# Tuning an antibody Fv against a bacterial DUF4258 protein

The starting design is an antibody Fv that sits across the strands of a bacterial DUF4258 domain-containing protein, using both its heavy chain (HC) and light chain (LC).

Target: MTTQFTGMKIFSTTLARDREAMGDNITRWIHDNQQLEIVDKIVTQSSDKEFHCLTITLFYRERPRP

Starting design: VH: QITLKESGPTLVKPTQTLTLTCTFSGFSLSTDTTIDSWIRQPPGKALEWLALIVRKDKKLNNPSLKSRLTVTKDTSKNQVVLTMTNMDPVDTATYYCARGGLAILDEYWGQGTLVTVSS VL: DIQMTQSPSSLSTSVGDRVTITCRASQGISDDLAWYQQKPGKAPKLLIYEASNLASGVASRFSGSGSGTDFTFTISSLQPEDVATYFCQQYLYSPFTFGQGTKLEIK

Predicted starting complex, target first:
Amino acid sequence: MTTQFTGMKIFSTTLARDREAMGDNITRWIHDNQQLEIVDKIVTQSSDKEFHCLTITLFYRERPRP
Amino acid sequence: QITLKESGPTLVKPTQTLTLTCTFSGFSLSTDTTIDSWIRQPPGKALEWLALIVRKDKKLNNPSLKSRLTVTKDTSKNQVVLTMTNMDPVDTATYYCARGGLAILDEYWGQGTLVTVSS
Amino acid sequence: DIQMTQSPSSLSTSVGDRVTITCRASQGISDDLAWYQQKPGKAPKLLIYEASNLASGVASRFSGSGSGTDFTFTISSLQPEDVATYFCQQYLYSPFTFGQGTKLEIK
């Protein structure tokens, strides 16, 4: 069974030390978009000799109304 | 040096099936993790989003065209393929592939290929 | 589907002038709006994402604002190379619809 989604949001950072800020940004985005339900995520890293680009893609759909 | 290149026929007859291939090069991320889209633009008209694929299993099609569109990935060749059935003259457009980047969907675009549908 | 309506559909103004283009969504899209520049025969180029963030390498005279349904794109001082058609796109809910475009020309 494939989880249905209607959109996605991308978060990226190029510096490893900024990962805590990325977590805060994701949390704030979720708080600001409570009409959406997160149904999946993809975490991607690209690497070079000393740096990693971390990308998190959240997949969402509209949350059912109560 | 990042490139996206659309390839396929430039002339198609009505009712035929169009197959377009997008080939990616120069990206640091493997095609099996990227978000890849197809968009078209009829001459002189607005852009129309057609479909996207993430990995091989996460797909969205424009509902107005859903039964006509198939999108697949060949990660070993760094290619994404669009198949669109039952072509009609109103489908004449420039077709673009695009890849999501660090910021949003459709950050990197190919040059586009004009597909003309006529008898 | 979310309809994106741009205004005006065309605009002719002078080098150095401030240019303002608006985009209205038929329902709320938060700040998930991009602005693109397209020159004849070329693919669109991303200028603004998340309504107000400048894309990498884009000149600072370009800016955007808005959230919800009403969005504004501004060129603070028009340059000759800015002659193009400009499009907004919402990317909150599929299908990710584009505005009809605004053709910008210099008098």

Nothing here is measured in a lab; the structures and every effect are computed predictions. Numbering is sequential along each chain.

HC I35, L52, V54 and L60 meet a hydrophobic patch formed by target F5, M8, I10 and F59. HC K58 makes a salt bridge with target D40, while LC D32 and E50 both pair with target K9. Each candidate is built on, and compared with, the template, meaning the best design so far.

## Around target F5, D40 and K9

HC K58V with LC E50R/L92Y is predicted to bind worse. The template's salt bridges to target D40 and K9 each lose a partner, and arginine may repel that lysine. The candidate has no reliable pose in which to check this.

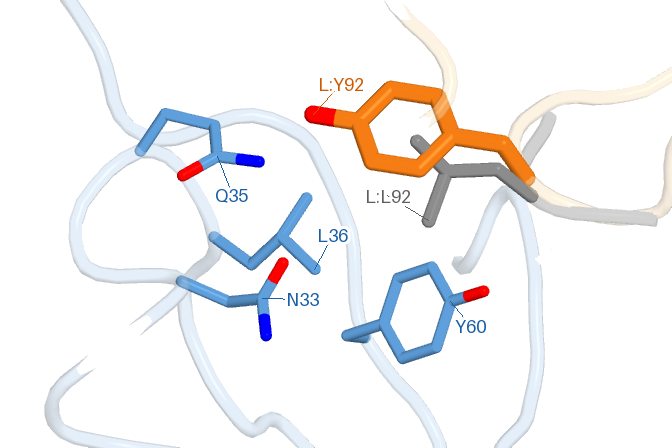
LC L92Y is overlaid on the template's pose near target L36 and Y60, with the old side chain gray, the new one orange and target residues blue. In every panel, a dashed line is a polar contact in that particular model; the text follows the consensus of the predictions, so the two can differ.

HC K58L with LC S30Q/D32N is a predicted gain and becomes the template. Leucine keeps the contacts with target F5, D40 and F59, plausibly suiting the two aromatic rings, while the pose shifts and HC R55 takes over the salt bridge. The longer LC Q30 hydrogen-bonds to target W29 and N33, and LC N32 trades its salt bridge for hydrogen bonds to target K9 and the M8 backbone.

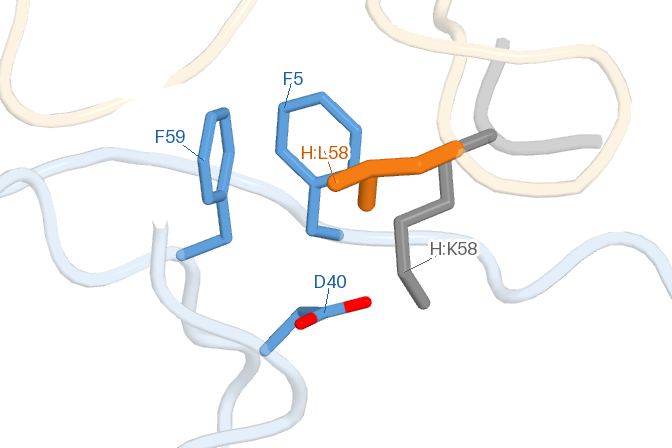
HC K58L is shown beside target F5, D40 and F59.

Predicted affinity decreases with HC G101D and LC S94A. Alanine keeps the backbone hydrogen bond to target T6 but loses the packing there, and HC I35 leaves target F59. HC 101 makes no lasting contact as either residue, so its role is unclear.

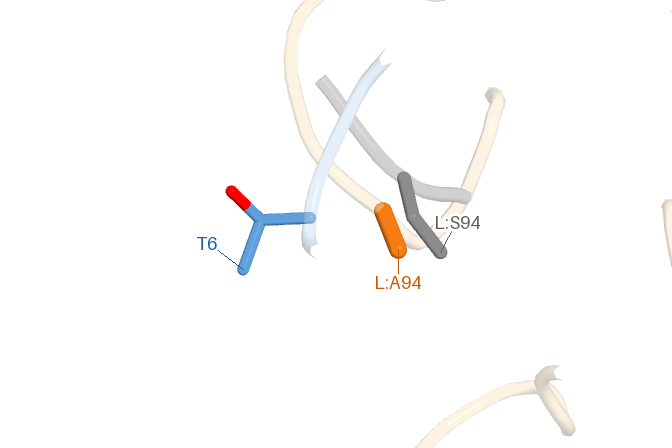
LC S94A is shown next to target T6.

HC L58I/D106E is predicted to be severely damaging. No dependable pose emerges. Beta-branched isoleucine may fit against target F5 and F59 less well than leucine, consistent with the earlier valine candidate, but lengthening HC D106 could also disrupt its hydrogen bond to target S46.

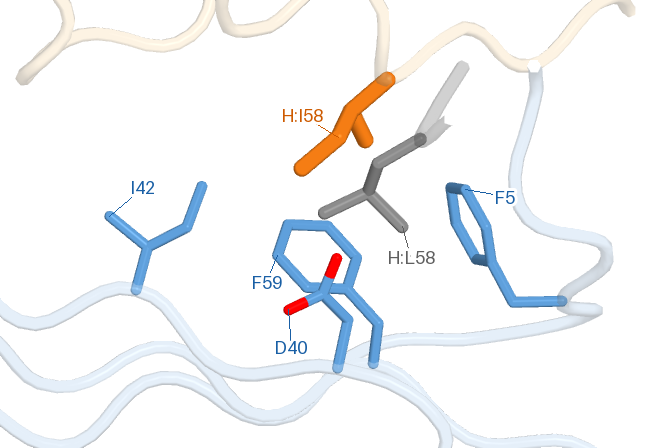
HC L58I appears among target F5, D40, I42 and F59.

HC T33Y with LC D31W/N32W gives a large predicted loss. Its placement is uncertain, but two bulky rings replace the LC groups that bond to target K9 and the M8 backbone, probably crowding a polar site.

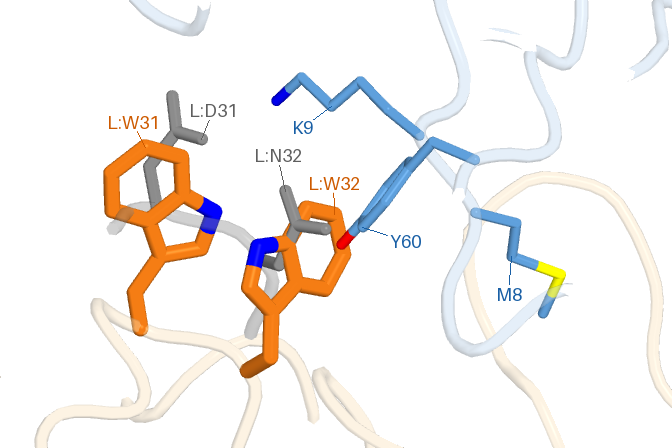
LC D31W/N32W is drawn with target M8, K9 and Y60.

## The strand face at target M8 and I42

HC I35F/V54D with LC Y49R is predicted to be harmful. In the template, both HC residues rest against target I42, and LC Y49 against target S12. A charge beside that isoleucine could be costly, though the new contacts cannot be assigned reliably.

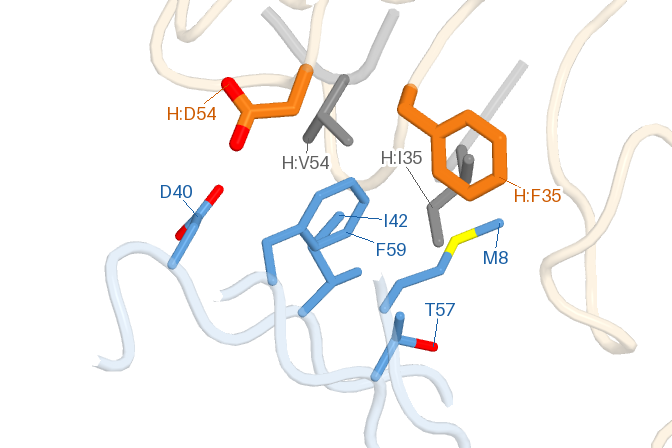
HC I35F/V54D is shown near target I42, T57 and F59.

For HC V54P with LC Q30R/Y91F, predicted affinity decreases. Proline adds contact with target F59, and phenylalanine with target M8. However, LC 30 loses its hydrogen bond to target W29 and LC L92 stops packing against target Y60, which may outweigh the additions.

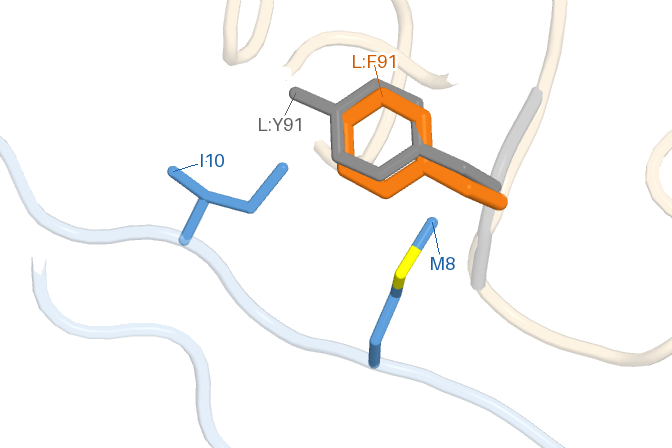
LC Y91F is drawn beside target M8 and I10.

HC R55K/D57F/L102D is a predicted loss. Lysine preserves the salt bridge to target D40, but HC 57 loses its backbone bond to target T3. HC 102 swaps hydrophobic contact with target M8 for a hydrogen bond to S46, possibly a poor exchange.

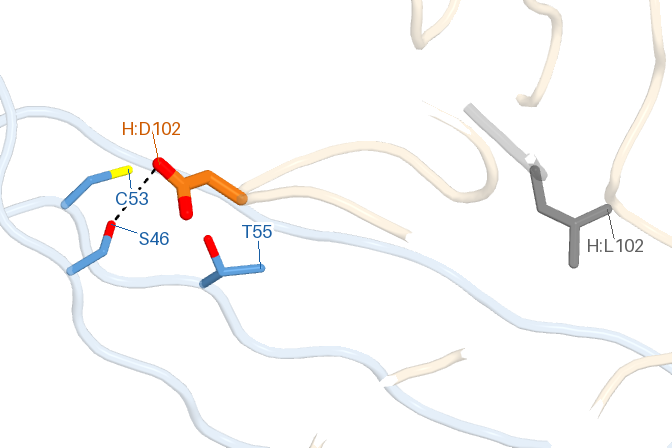
HC L102D appears with target S46, C53 and T55.

## The light chain along target T6 to S12 and E62

LC L92F/Y93K/S94A is predicted to bind better and is carried forward. Where tyrosine only grazes target T6, lysine forms a salt bridge with target E62, a plausible source of the gain. LC F92 and A94 retain their backbone hydrogen bonds to target Y60 and T6. LC S94A also appears in an earlier losing candidate, so its own effect is unresolved.

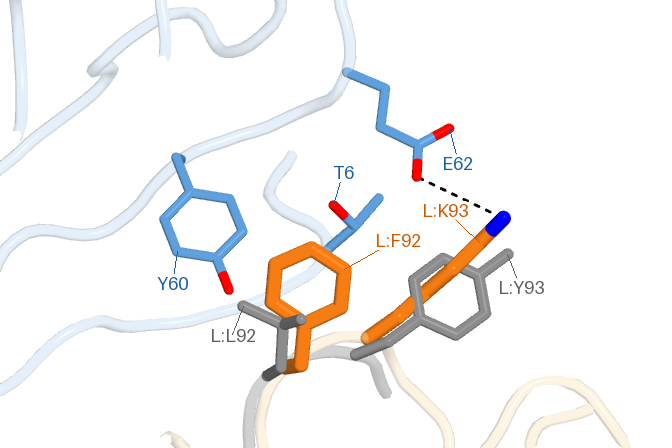
LC L92F/Y93K is shown with target T6, Y60 and E62.

HC L60Y/A103L with LC Y49H is predicted to be damaging. HC 60 still meets target F5, and the new leucine gains contact with target M8 and I10. Histidine, though, gives up the framework tyrosine's packing against target I10 and S12 and its hydrogen bond to S12, suggesting that the longer reach matters.

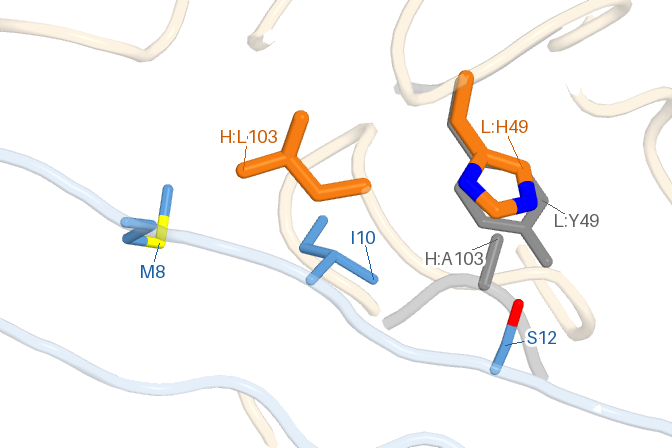
HC A103L and LC Y49H appear around target M8, I10 and S12.

HC K59S with LC K93Y/F96I is predicted to bind worse. Tyrosine lies against target Y60 but cannot replace the salt bridge to E62. Isoleucine reaches only target M8, whereas the broad phenylalanine ring also covers T6 and G7. Either change could contribute.

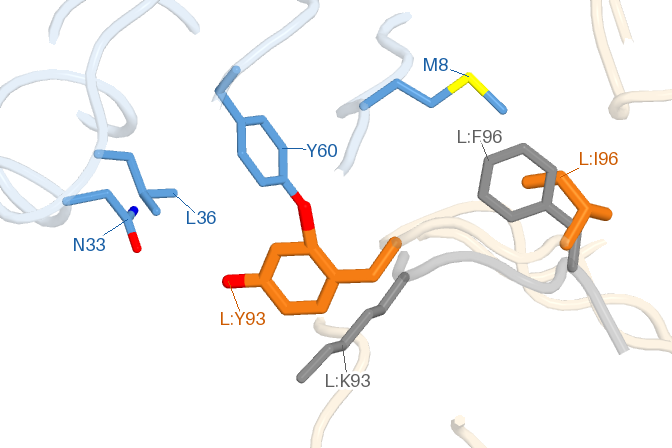
LC K93Y/F96I is drawn near target M8, L36 and Y60.

Predicted affinity decreases with HC R55Y/K59E and LC Y91V. The salt bridge to target D40 disappears, as do LC 91's backbone bond to target M8 and its packing against M8 and I10. The pose shifts, perhaps because both chains lose an anchor.

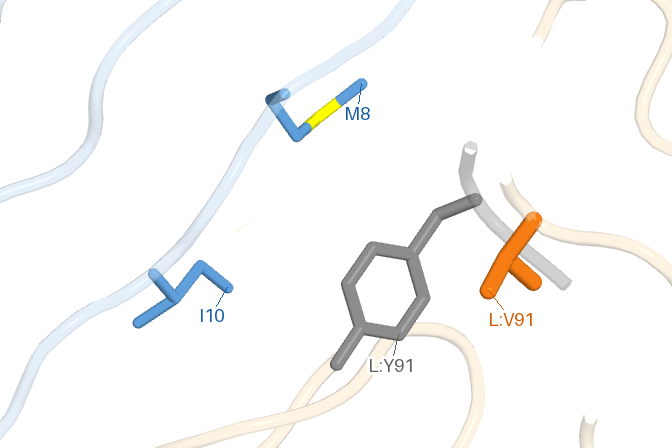
LC Y91V is shown with target M8 and I10.

## The heavy-chain loops over target F5 and I42

HC I35L/L52F with LC D31S is predicted to be advantageous and becomes the template. HC 35 moves from target I42 and F59 to M8, while HC I104 picks up target F59. HC F52 keeps leucine's partners, target F5 and M8, and may cover them more fully. Serine gives up a salt bridge to target K9, which appears dispensable in this combination.

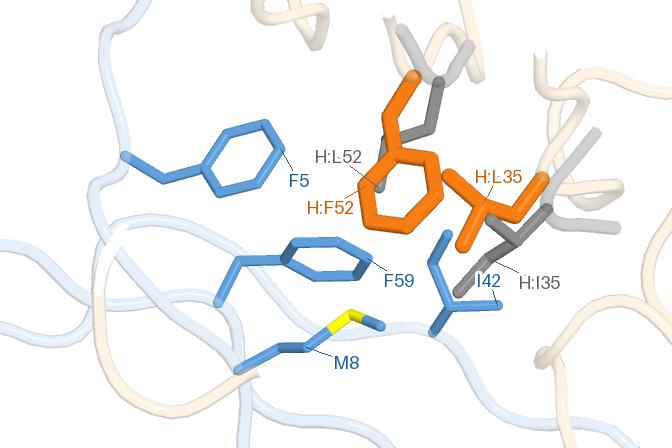
HC I35L/L52F appears among target F5, M8, I42 and F59.

HC L60A/G100L/I104T is predicted to be tolerated, with essentially no change, so the template stays. Threonine loses isoleucine's packing against target I10, I42, T57 and F59, while alanine still reaches target F5 and HC 100 stays out of steady contact. New contacts from HC T33, V54 and L58 may compensate.

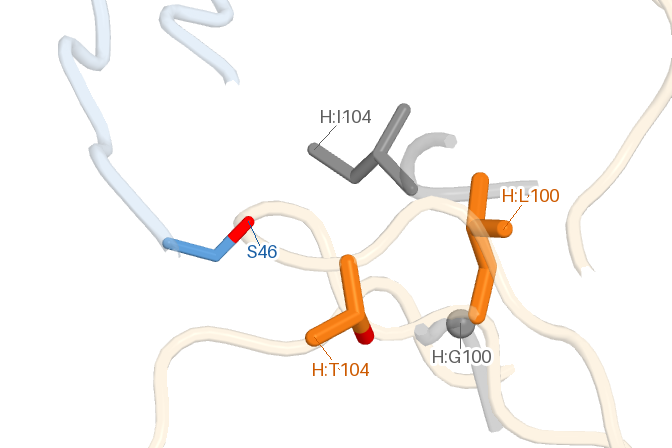
HC G100L/I104T is drawn with target S46.

HC T33I/L60A is predicted to be helpful, and both mutations are kept. HC 33 only brushes the target before and after, and alanine maintains contact with target F5. Nearby, HC V54 gains target F59, HC L58 gains target T3, and HC K59 bonds backbone to backbone with that same threonine. The first two gains occur in both HC L60A candidates, so the smaller residue may let CDR-H2 settle closer.

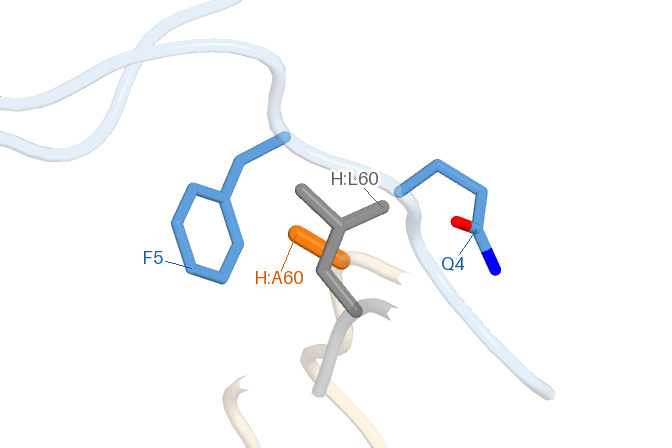
HC L60A is shown beside target Q4 and F5.

## Light-chain contacts at target K9 and T6

LC E50I/F96S brings a large predicted loss. Isoleucine still touches target I10 but cannot make glutamate's salt bridge to target K9 or its hydrogen bond to the I10 backbone. Serine loses the ring's contacts with target F5, T6 and G7, and LC Y49 also disengages. The damage probably reflects a looser hold along the whole strand.

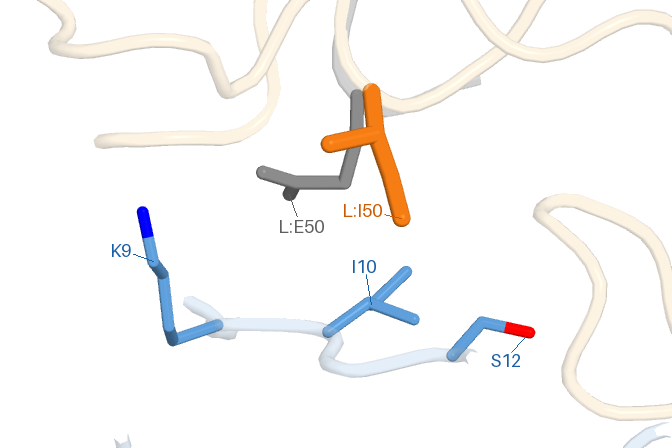
LC E50I appears with target K9, I10 and S12.

HC G101M with LC K93G is predicted to be harmful. The direct contacts explain little: HC 101 has no steady partner either way, and LC K93 only skims target T6 and E62 in this template. Adding or removing glycine may instead alter loop shape.

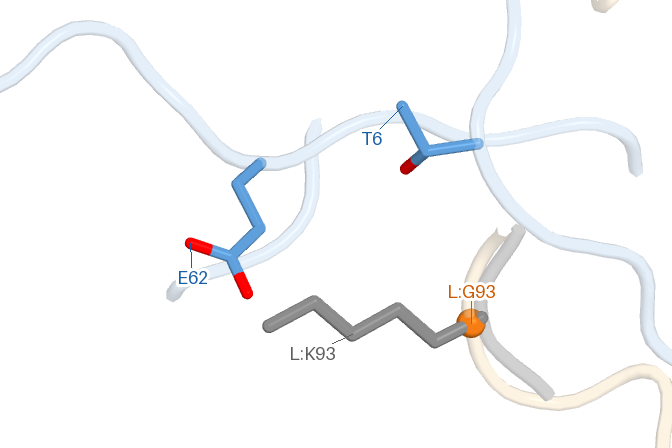
LC K93G is drawn near target T6 and E62.

## What this target wants

The best design carries HC T33I/I35L/L52F/K58L/L60A and LC S30Q/D31S/D32N/L92F/Y93K/S94A. It is predicted to bind far better than the start, with a confidently modelled interface.

Final design: VH: QITLKESGPTLVKPTQTLTLTCTFSGFSLSTDITLDSWIRQPPGKALEWLAFIVRKDLKANNPSLKSRLTVTKDTSKNQVVLTMTNMDPVDTATYYCARGGLAILDEYWGQGTLVTVSS VL: DIQMTQSPSSLSTSVGDRVTITCRASQGIQSNLAWYQQKPGKAPKLLIYEASNLASGVASRFSGSGSGTDFTFTISSLQPEDVATYFCQQYFKAPFTFGQGTKLEIK

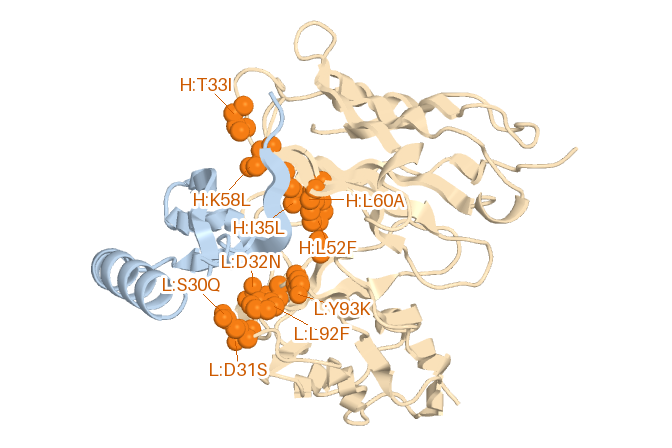
The final complex shows the target in pale blue and the binder in pale orange, with mutated side chains as orange spheres.

On the heavy chain, the predictions favor hydrophobic cover for target F5, M8, I42 and F59, supplied by HC F52, V54, L58 and I104. They also favor a positive HC 55 beside target D40 and a small HC 60, with the backbone of HC 57 and 59 paired to the target's first strand.

On the light chain, they favor aromatics at LC 49, 91 and 96 along that strand, and an acidic LC 50 facing target K9. Amides at LC 30 and 32 supply hydrogen bonds, while the backbone of LC 92 and 94 holds target Y60 and T6. Lysine is favored at LC 93, although its salt bridge does not persist.

Because mutations come in groups, these preferences are inferences. The predictions argue against beta-branching at HC 58, bulky rings at LC 31 and 32, replacing HC G101, and removing the LC 50 charge or the rings at LC 91 and 96.